# Mutating a minibinder against a DUF1569 protein

The target is a DUF1569 domain-containing protein from Mucilaginibacter, possibly a single domain of it.

Target sequence: MELITDKLIADQLINRINLLQQDTKPQWGKMNVYQMLKHLTMWEEMAMNKTLYKQAFLGRLIGKFALKDMLKEGPLKQSMPTVPSFKMSGDGDIGPEKSKLIDLIKAHIDYPKGFLHPFFGKLTAEEASRMAYKHADHHLHQFGV

Starting binder: MSRAERIRRLRRAARNLVKLERFLIEQGEYEEAEMADSIFDWVLHRLREETGGRKSLAELRAEVLAGVDLDDDVDLEELREDMSAVF

Computed backbone of the complex, before any changes:
Amino acid sequence: MELITDKLIADQLINRINLLQQDTKPQWGKMNVYQMLKHLTMWEEMAMNKTLYKQAFLGRLIGKFALKDMLKEGPLKQSMPTVPSFKMSGDGDIGPEKSKLIDLIKAHIDYPKGFLHPFFGKLTAEEASRMAYKHADHHLHQFGV
Amino acid sequence: MSRAERIRRLRRAARNLVKLERFLIEQGEYEEAEMADSIFDWVLHRLREETGGRKSLAELRAEVLAGVDLDDDVDLEELREDMSAVF
């Protein structure tokens, strides 16, 4: 199972992020590339304990089952549930957003840790790093890279 | 667990999620209602997988909605149990 803390895996993700262009279009869904980069950044900010959340009601009810399913072998499916509070809006230059995300990925490699996800609940450091990879891979694939 | 039982549980979970979304909207809990809708879509995709992709998501959605009695309350323990069993 791929971990974002594996340097080879992280370098591959970083190379893929650097392929994104301002006008890159998604293959499915409604996010633009700027929103997608901010969406991945949001995950990394949680994983680095830069943002803190409480678990939502539905997360308390079924979040651990969703996490278990998401961590199964293989890529995330296009039908992955979306946390509504993580929906991004707006537009902007992707250069700074790429740099921000890449810096967070590098920090994640050096300081893996667990966190409380607003839907999934408490993730261990390993779960957070596995989901970080799967989440990033899913959205990069969504954008053709 | 058999595929037939997984399908039965997925359909039942989907029906409970429709009731839950309606209840949350009635309570003004719109973010939680939107989350319930997202999870409903997730369940439908899994249901399509389990049924071999023979029906479209729109057809499966219509079948689930037709089976919902909106006068019945949502059964949260049933929802939790069904989700636990299939995911």
């Amino acid at each position: 199972m791929e971990l974002i803390t594996d340097k080879l895996i992280a370098d591959q993700l970083i190379n893929r992020i650097n392929l994104l262009q301002q006008d890159t279009k998604p293959q499915w869904g409604k996010m633009n590339v700027y929103q997608m980069l901010k969406h991945l950044t949001m995950w990394e900010e949680m994983a680095m304990n830069k943002t803190l959340y409480k678990q939502a009601f539905l997360g308390r009810l079924i979040g651990k089952f969703a996490l278990k399913d998401m961590l199964k072998e293989g890529p995330l499916k296009q039908s992955m549930p979306t946390v509504p509070s993580f929906k991004m809006s707006g537009d902007g230059d992707i250069g700074p957003e790429k740099s921000k995300l890449i810096d967070l990925i590098k920090a994640h490699i050096d300081y893996p840790k667990g966190f409380l996800h607003p839907f999934f609940g408490k993730l261990t450091a390993e779960e957070a790093s596995r989901m970080a990879y799967k989440h990033a891979d899913h959205h990069l694939h969504q954008f053709g890279v | 667990m058999s595929r037939a039982e997984r399908i039965r549980r997925l359909r039942r979970a989907a029906r409970n999620l429709v009731k839950l979304e309606r209840f949350l909207i009635e309570q003004g809990e719109y973010e939680e209602a939107e989350m319930a809708d997202s999870i409903f879509d997730w369940v439908l995709h899994r249901l399509r997988e389990e049924t071999g992709g023979r029906k479209s998501l729109a057809e499966l959605r219509a079948e689930v909605l037709a089976g919902v009695d909106l006068d019945d309350d949502v059964d949260l323990e049933e929802l939790r149990e069904d989700m636990s069993a299939v995911f």

Every structure here, and every gain, loss or tie in binding, is computed rather than measured.

## 1. H45E

The binder's H45, in helix 2, rests against target S79. Should H45E be kept or cut, or is it immaterial?

Keep it; predicted binding improves. Glutamate still meets S79, and binder M35 and S38 add contacts with target V83 and P81. A negative charge may suit the nearby target K77. This mutant becomes the template, the best design so far, on which further mutations are made.

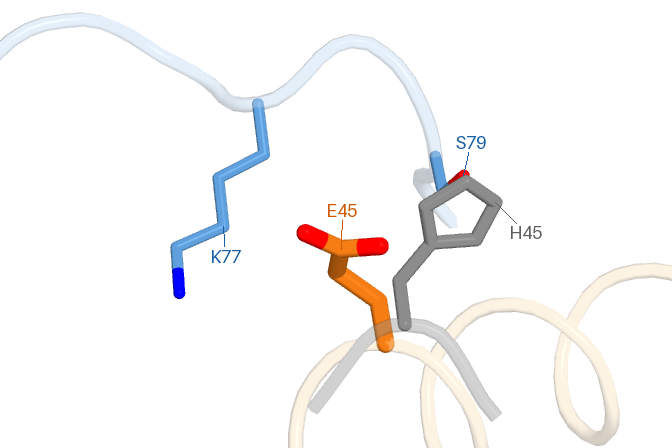
H45E beside target K77 and S79, with the old side chain gray, the new one orange and target residues blue. Only one of the repeated predictions is pictured each time, with dashes for its possible hydrogen bonds; only those that persist from model to model count as bonds in the text.

## 2. L20M + S84F

Binder L20 (helix 1) touches target L58, and binder S84 (helix 4) touches target F65. Does L20M + S84F compromise binding?

Yes, predicted binding weakens. M20 reaches target F57 as well as L58, and F84 stays against F65. These contacts don't explain the loss, and either mutation could be responsible.

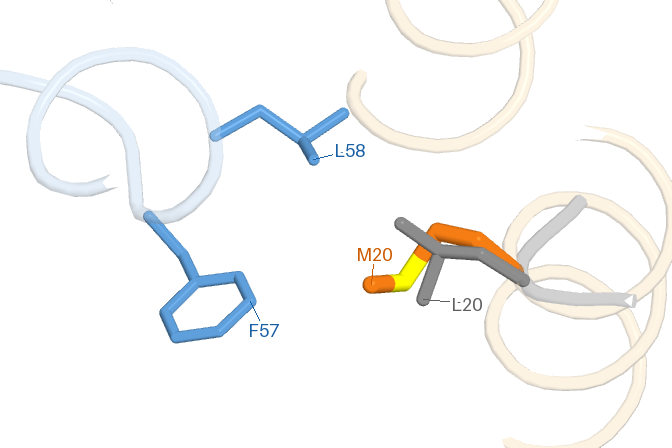
L20M with target F57 and L58.

## 3. F87E

The binder ends in F87, which lies against target D69. Were it to carry F87E, how would it fare?

Likely far worse than the template. The mutant cannot be placed on the target with confidence. Replacing a large ring with a negative charge beside an aspartate plausibly costs packing and adds repulsion.

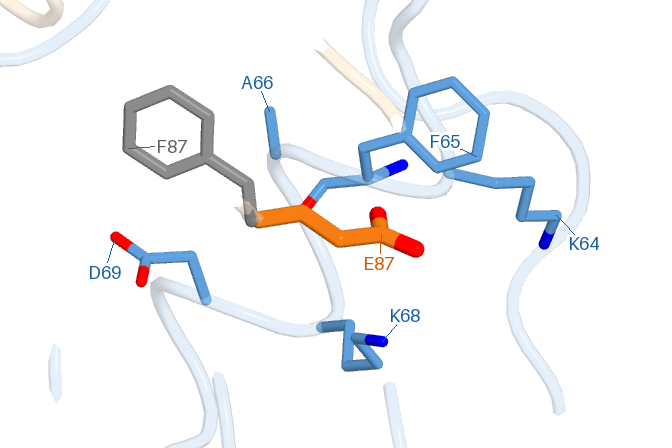
F87E overlaid on the earlier design's pose, near target K64, F65, A66, K68 and D69.

## 4. L76Q

Binder L76, in helix 4, sits against target F57. Is the L76Q mutant better, worse or the same?

Far worse, by prediction, and no reliable complex emerges. Glutamine's polar amide is probably a poor substitute for leucine against an aromatic ring.

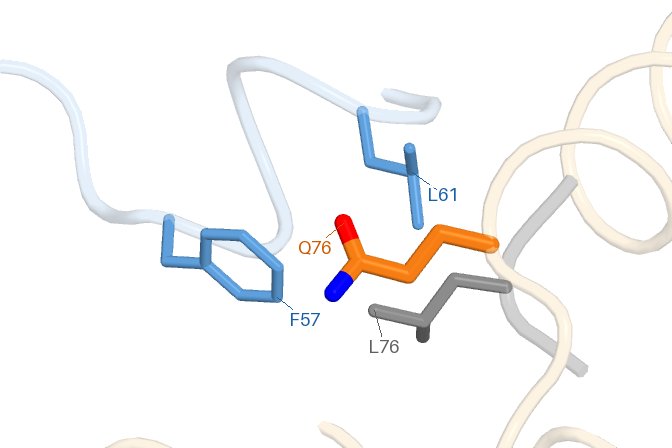
L76Q with target F57 and L61.

## 5. E32I

Binder E32, in helix 2, touches target F57 and hydrogen-bonds to the backbone of F57 and L58. What is the call on E32I?

Cut it; predicted binding drops sharply, and the binding mode becomes uncertain. Isoleucine's side chain cannot form hydrogen bonds, so the binder probably loses an anchor.

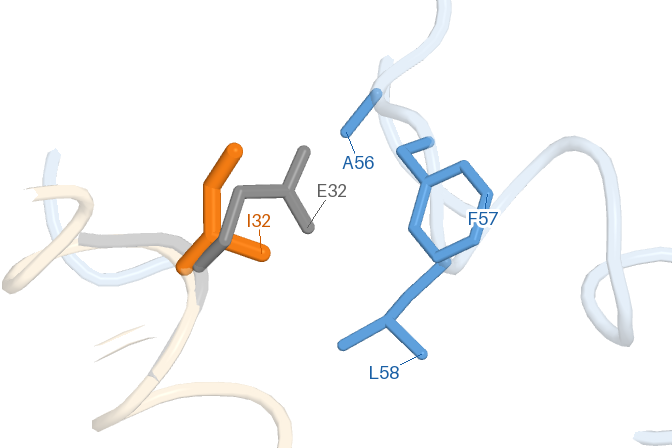
E32I overlaid on the earlier design's pose, near target A56, F57 and L58.

## 6. R80Y

Binder R80, in helix 4, lies along target L61 and F65. Does R80Y hurt binding?

It does, in the model. Tyrosine touches the same residues, so the contacts offer no explanation. Arginine's charge or reach may matter here.

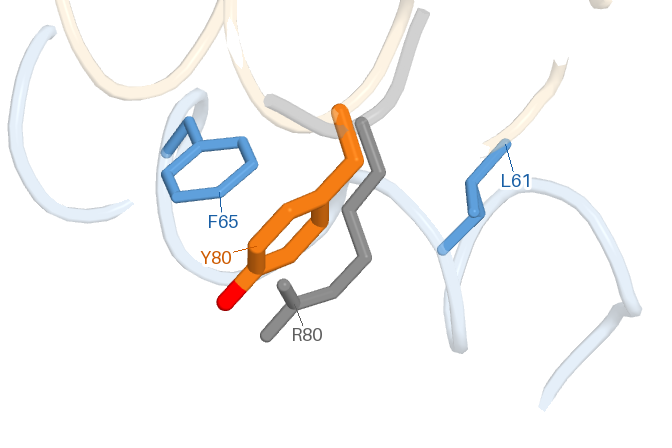
R80Y with target L61 and F65.

## 7. I39F

Binder I39, in helix 2, nestles among target L58, I62, P81 and F119. How would a binder carrying I39F fare?

Likely worse than the template. The ring gains target A66 but leaves L58, as do binder L20 and M35. Despite new contacts elsewhere, the extra bulk seems to pry the binder away from L58.

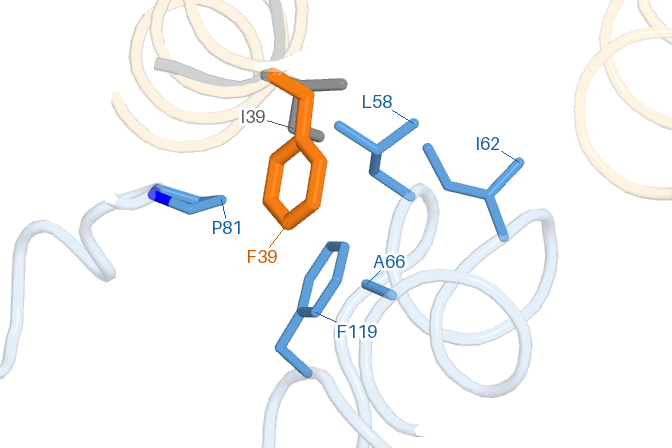
I39F among target L58, I62, A66, P81 and F119.

## 8. L57A + F87M

Binder L57, in helix 3, only grazes target S79, while binder F87 meets target D69. Is L57A + F87M better, worse or the same?

Worse, as modelled. A57 makes no lasting contact. M87 shifts to target F65 and A66, with a backbone hydrogen bond to K72, while binder W42 loses target A66 and D69. That rearrangement may be costly, but neither mutation can be blamed alone.

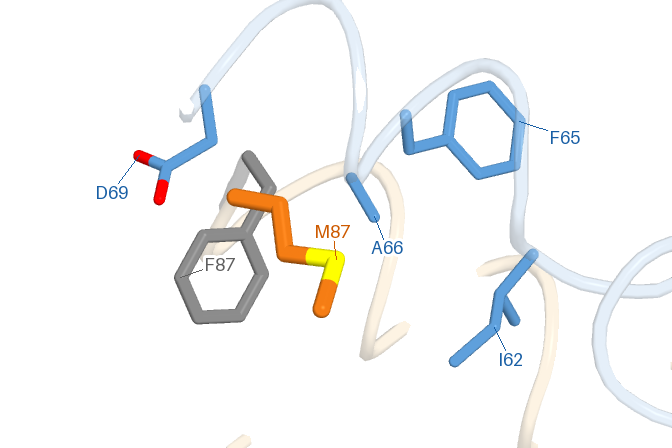
F87M with target I62, F65, A66 and D69.

## 9. M83F

Binder M83, in helix 4, contacts target I62. Does M83F merit keeping, cutting or indifference?

Keep it; computed binding improves, and this mutant becomes the template. Phenylalanine spans target I62, F65 and A66, apparently covering this hydrophobic helix face more fully. Binder L17 replaces L20 against target L58, and binder W42 gains target M70.

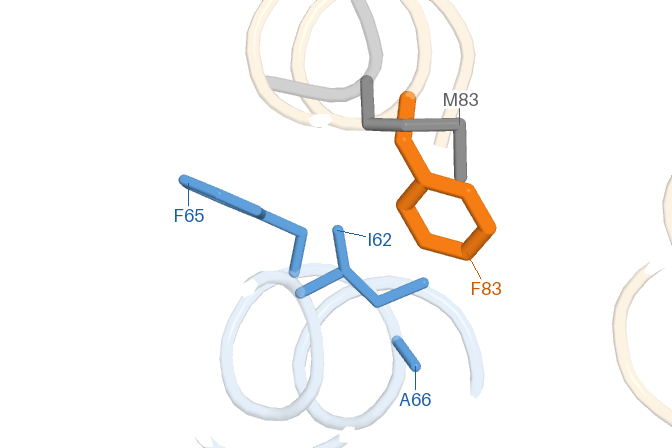
M83F with target I62, F65 and A66.

## 10. A36L

Binder A36, in helix 2, just brushes target L58. Is binding compromised by A36L?

Yes, severely, according to the prediction. Leucine settles against L58, but binder L17 loses that residue, and binder W42 and F87 lose their links to target M70 and K72. Other contacts appear, yet crowding seems the likeliest explanation.

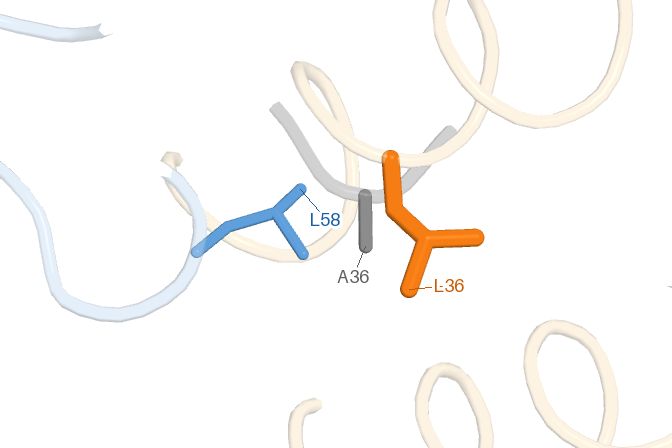
A36L beside target L58.

## 11. I39V + F83Q

Binder I39 meets target L58, P81 and F119, and binder F83 covers target I62, F65 and A66. How would I39V + F83Q compare with the template?

Likely far worse, with no trustworthy placement on the target. Valine shortens one hydrophobic contact and glutamine makes another polar; either or both could be the cause.

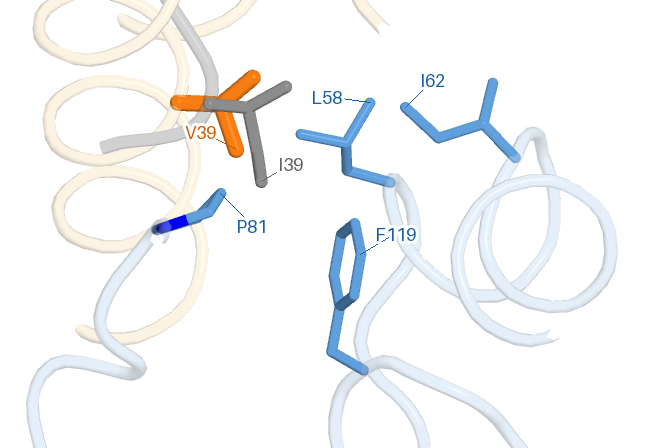
I39V with target L58, I62, P81 and F119.

## 12. V68L + S84D

Binder V68, in a loop, has no regular target partner, while binder S84 touches target F65. Is V68L + S84D better, worse or the same?

Worse, the model suggests. L68 stays clear of the target, D84 remains against F65, and binder F87 loses its backbone hydrogen bond to target K72. A charge beside an aromatic ring may be unwelcome, though V68L could also contribute.

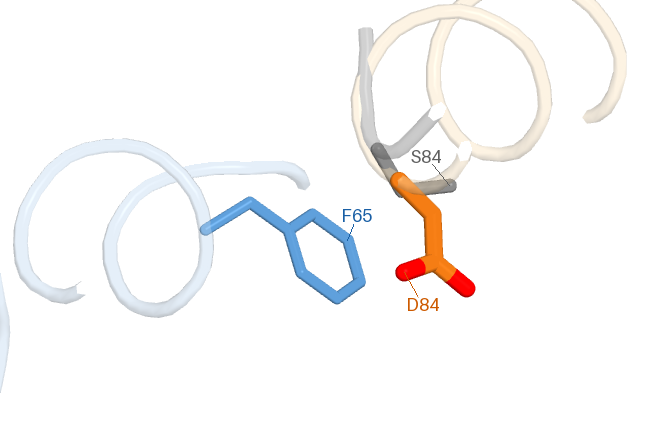
S84D beside target F65.

## 13. L24F + M35L

Binder L24, in helix 1, makes no steady contact, while binder M35, in helix 2, touches target A56, L58, P84 and F119. What is the verdict on L24F + M35L?

Keep the pair; predicted binding improves, giving a new template. F24 reaches target F57, and L35 retains L58, P84 and F119 but leaves A56. The new aromatic contact and a less flexible side chain at 35 could each help; their shares are unknown.

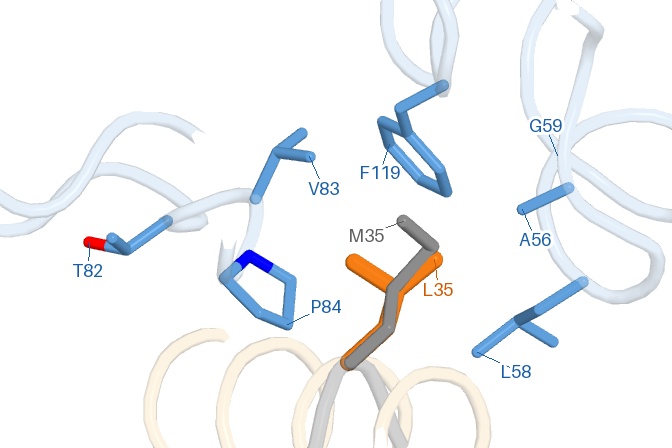
M35L among target A56, L58, G59, T82, V83, P84 and F119.

## 14. D69K

The binder's own D69 sits in a loop without a consistent target contact. Does D69K compromise binding?

No, predicted binding is essentially intact. Lysine finds no partner either, which probably makes the charge reversal harmless. The template retains aspartate.

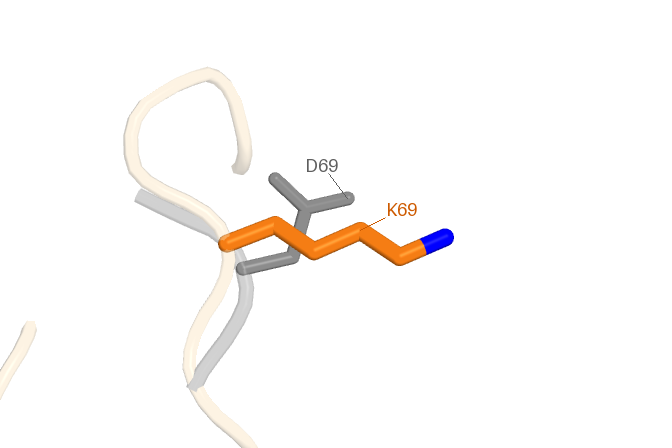
D69K, with no target residue close enough to draw.

## 15. R80M

Binder R80 still lies across target L61 and F65. Were the binder to carry R80M, how would it do?

Likely far worse than the template. Methionine holds L61 but loses F65, binder L79 loses target L61, and contacts around target L58 reshuffle. As with tyrosine, an uncharged replacement falls short, suggesting that arginine offers more than nonpolar surface.

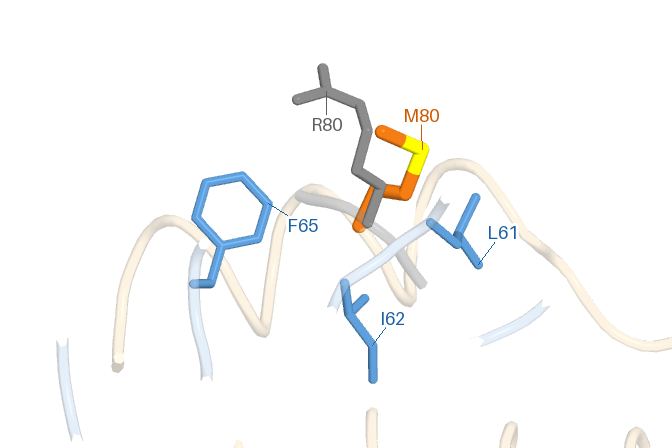
R80M with target L61, I62 and F65.

## 16. W42M

Binder W42, in helix 2, contacts target A66, M70 and P81. Is the W42M mutant better, worse or the same?

Worse, by computation. Methionine keeps those partners, but binder E45 loses target S79 and binder F87 loses its hydrogen bond to target K72. Tryptophan's broad ring may fill the site better and steady its surroundings.

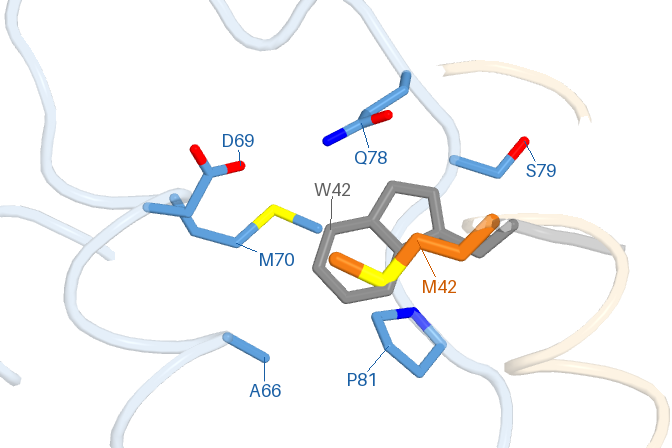
W42M among target A66, D69, M70, Q78, S79 and P81.

## 17. D72E

Binder D72 is a loop residue with no lasting target contact. Is D72E one to keep, cut or shrug at?

Shrug; predicted binding is about flat, and the template stands. Glutamate preserves the charge and likewise stays off the target.

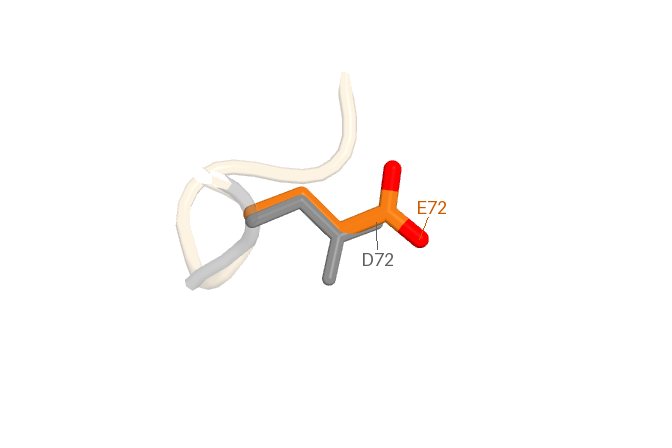
D72E, with no target residue near enough to show.

## 18. E31A

Binder E31, in helix 2, skims target P84. Does E31A weaken binding?

Not appreciably, in the prediction. Alanine gives up that faint contact, which presumably contributes little. The template is unchanged.

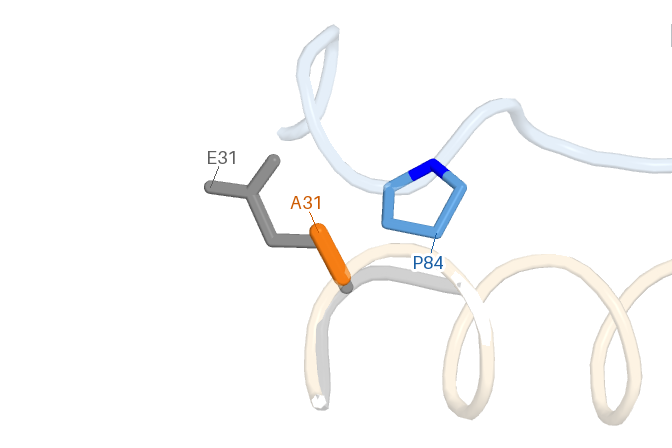
E31A near target P84.

## 19. E81D

Binder E81, in helix 4, has no stable target partner. How would a binder with E81D fare?

Likely on par with the template, so the mutation is not adopted. Aspartate also stays off the target, and binder E49 loses some packing against target K77 at no evident cost.

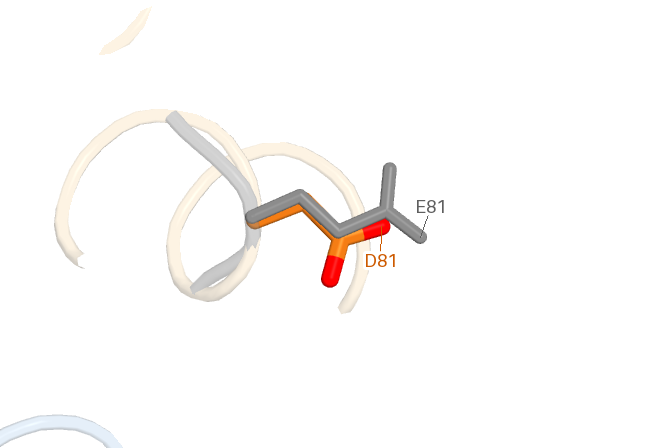
E81D, with no target residue within drawing range.

## What does this target want from a binder?

The best design carries L24F + M35L + H45E + M83F. It is predicted to bind far better than the starting binder, with a confidently modelled interface.

Final binder: MSRAERIRRLRRAARNLVKLERFFIEQGEYEEAELADSIFDWVLERLREETGGRKSLAELRAEVLAGVDLDDDVDLEELREDFSAVF

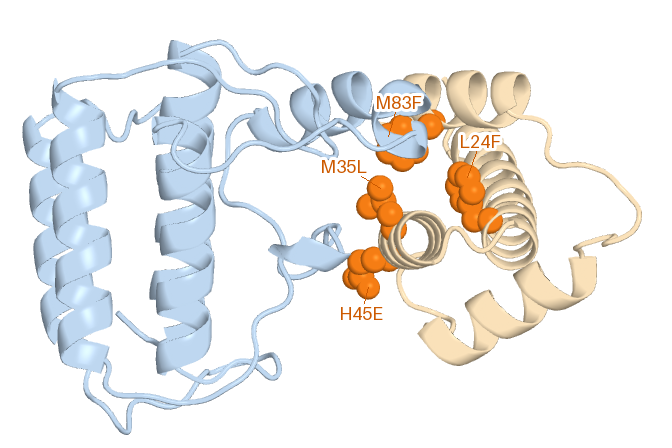
The final complex, with the target pale blue, the binder pale orange and side chains that differ from the start as orange spheres.

The predictions favor well-fitted hydrophobic side chains on binder helices 2 and 4, supported by helix 1. Binder L35 and I39 share target L58 and F119, W42 spans target A66, M70 and P81, and F83 covers target I62, F65 and A66. Binder F24 and L76 meet target F57, and phenylalanine remains the preferred residue at binder position 87.

They also favor particular polar residues: binder E32 for hydrogen bonding to the target's F57 backbone, R80 along target L61 and F65, and E45 beside target S79. Binder E34, R46 and E49 form modelled salt bridges with target K87, D69 and K77, respectively, though none is tested by mutation.

The changes to avoid, on these predictions, are extra bulk at binder positions 36 and 39, methionine in place of W42, polar replacements for L76 or F87, and loss of E32 or R80. Mutations at binder 83 to glutamine and at 84 are suspect but are seen only in pairs. Binder positions 31, 69, 72 and 81 tolerate the changes tried, with no predicted gain.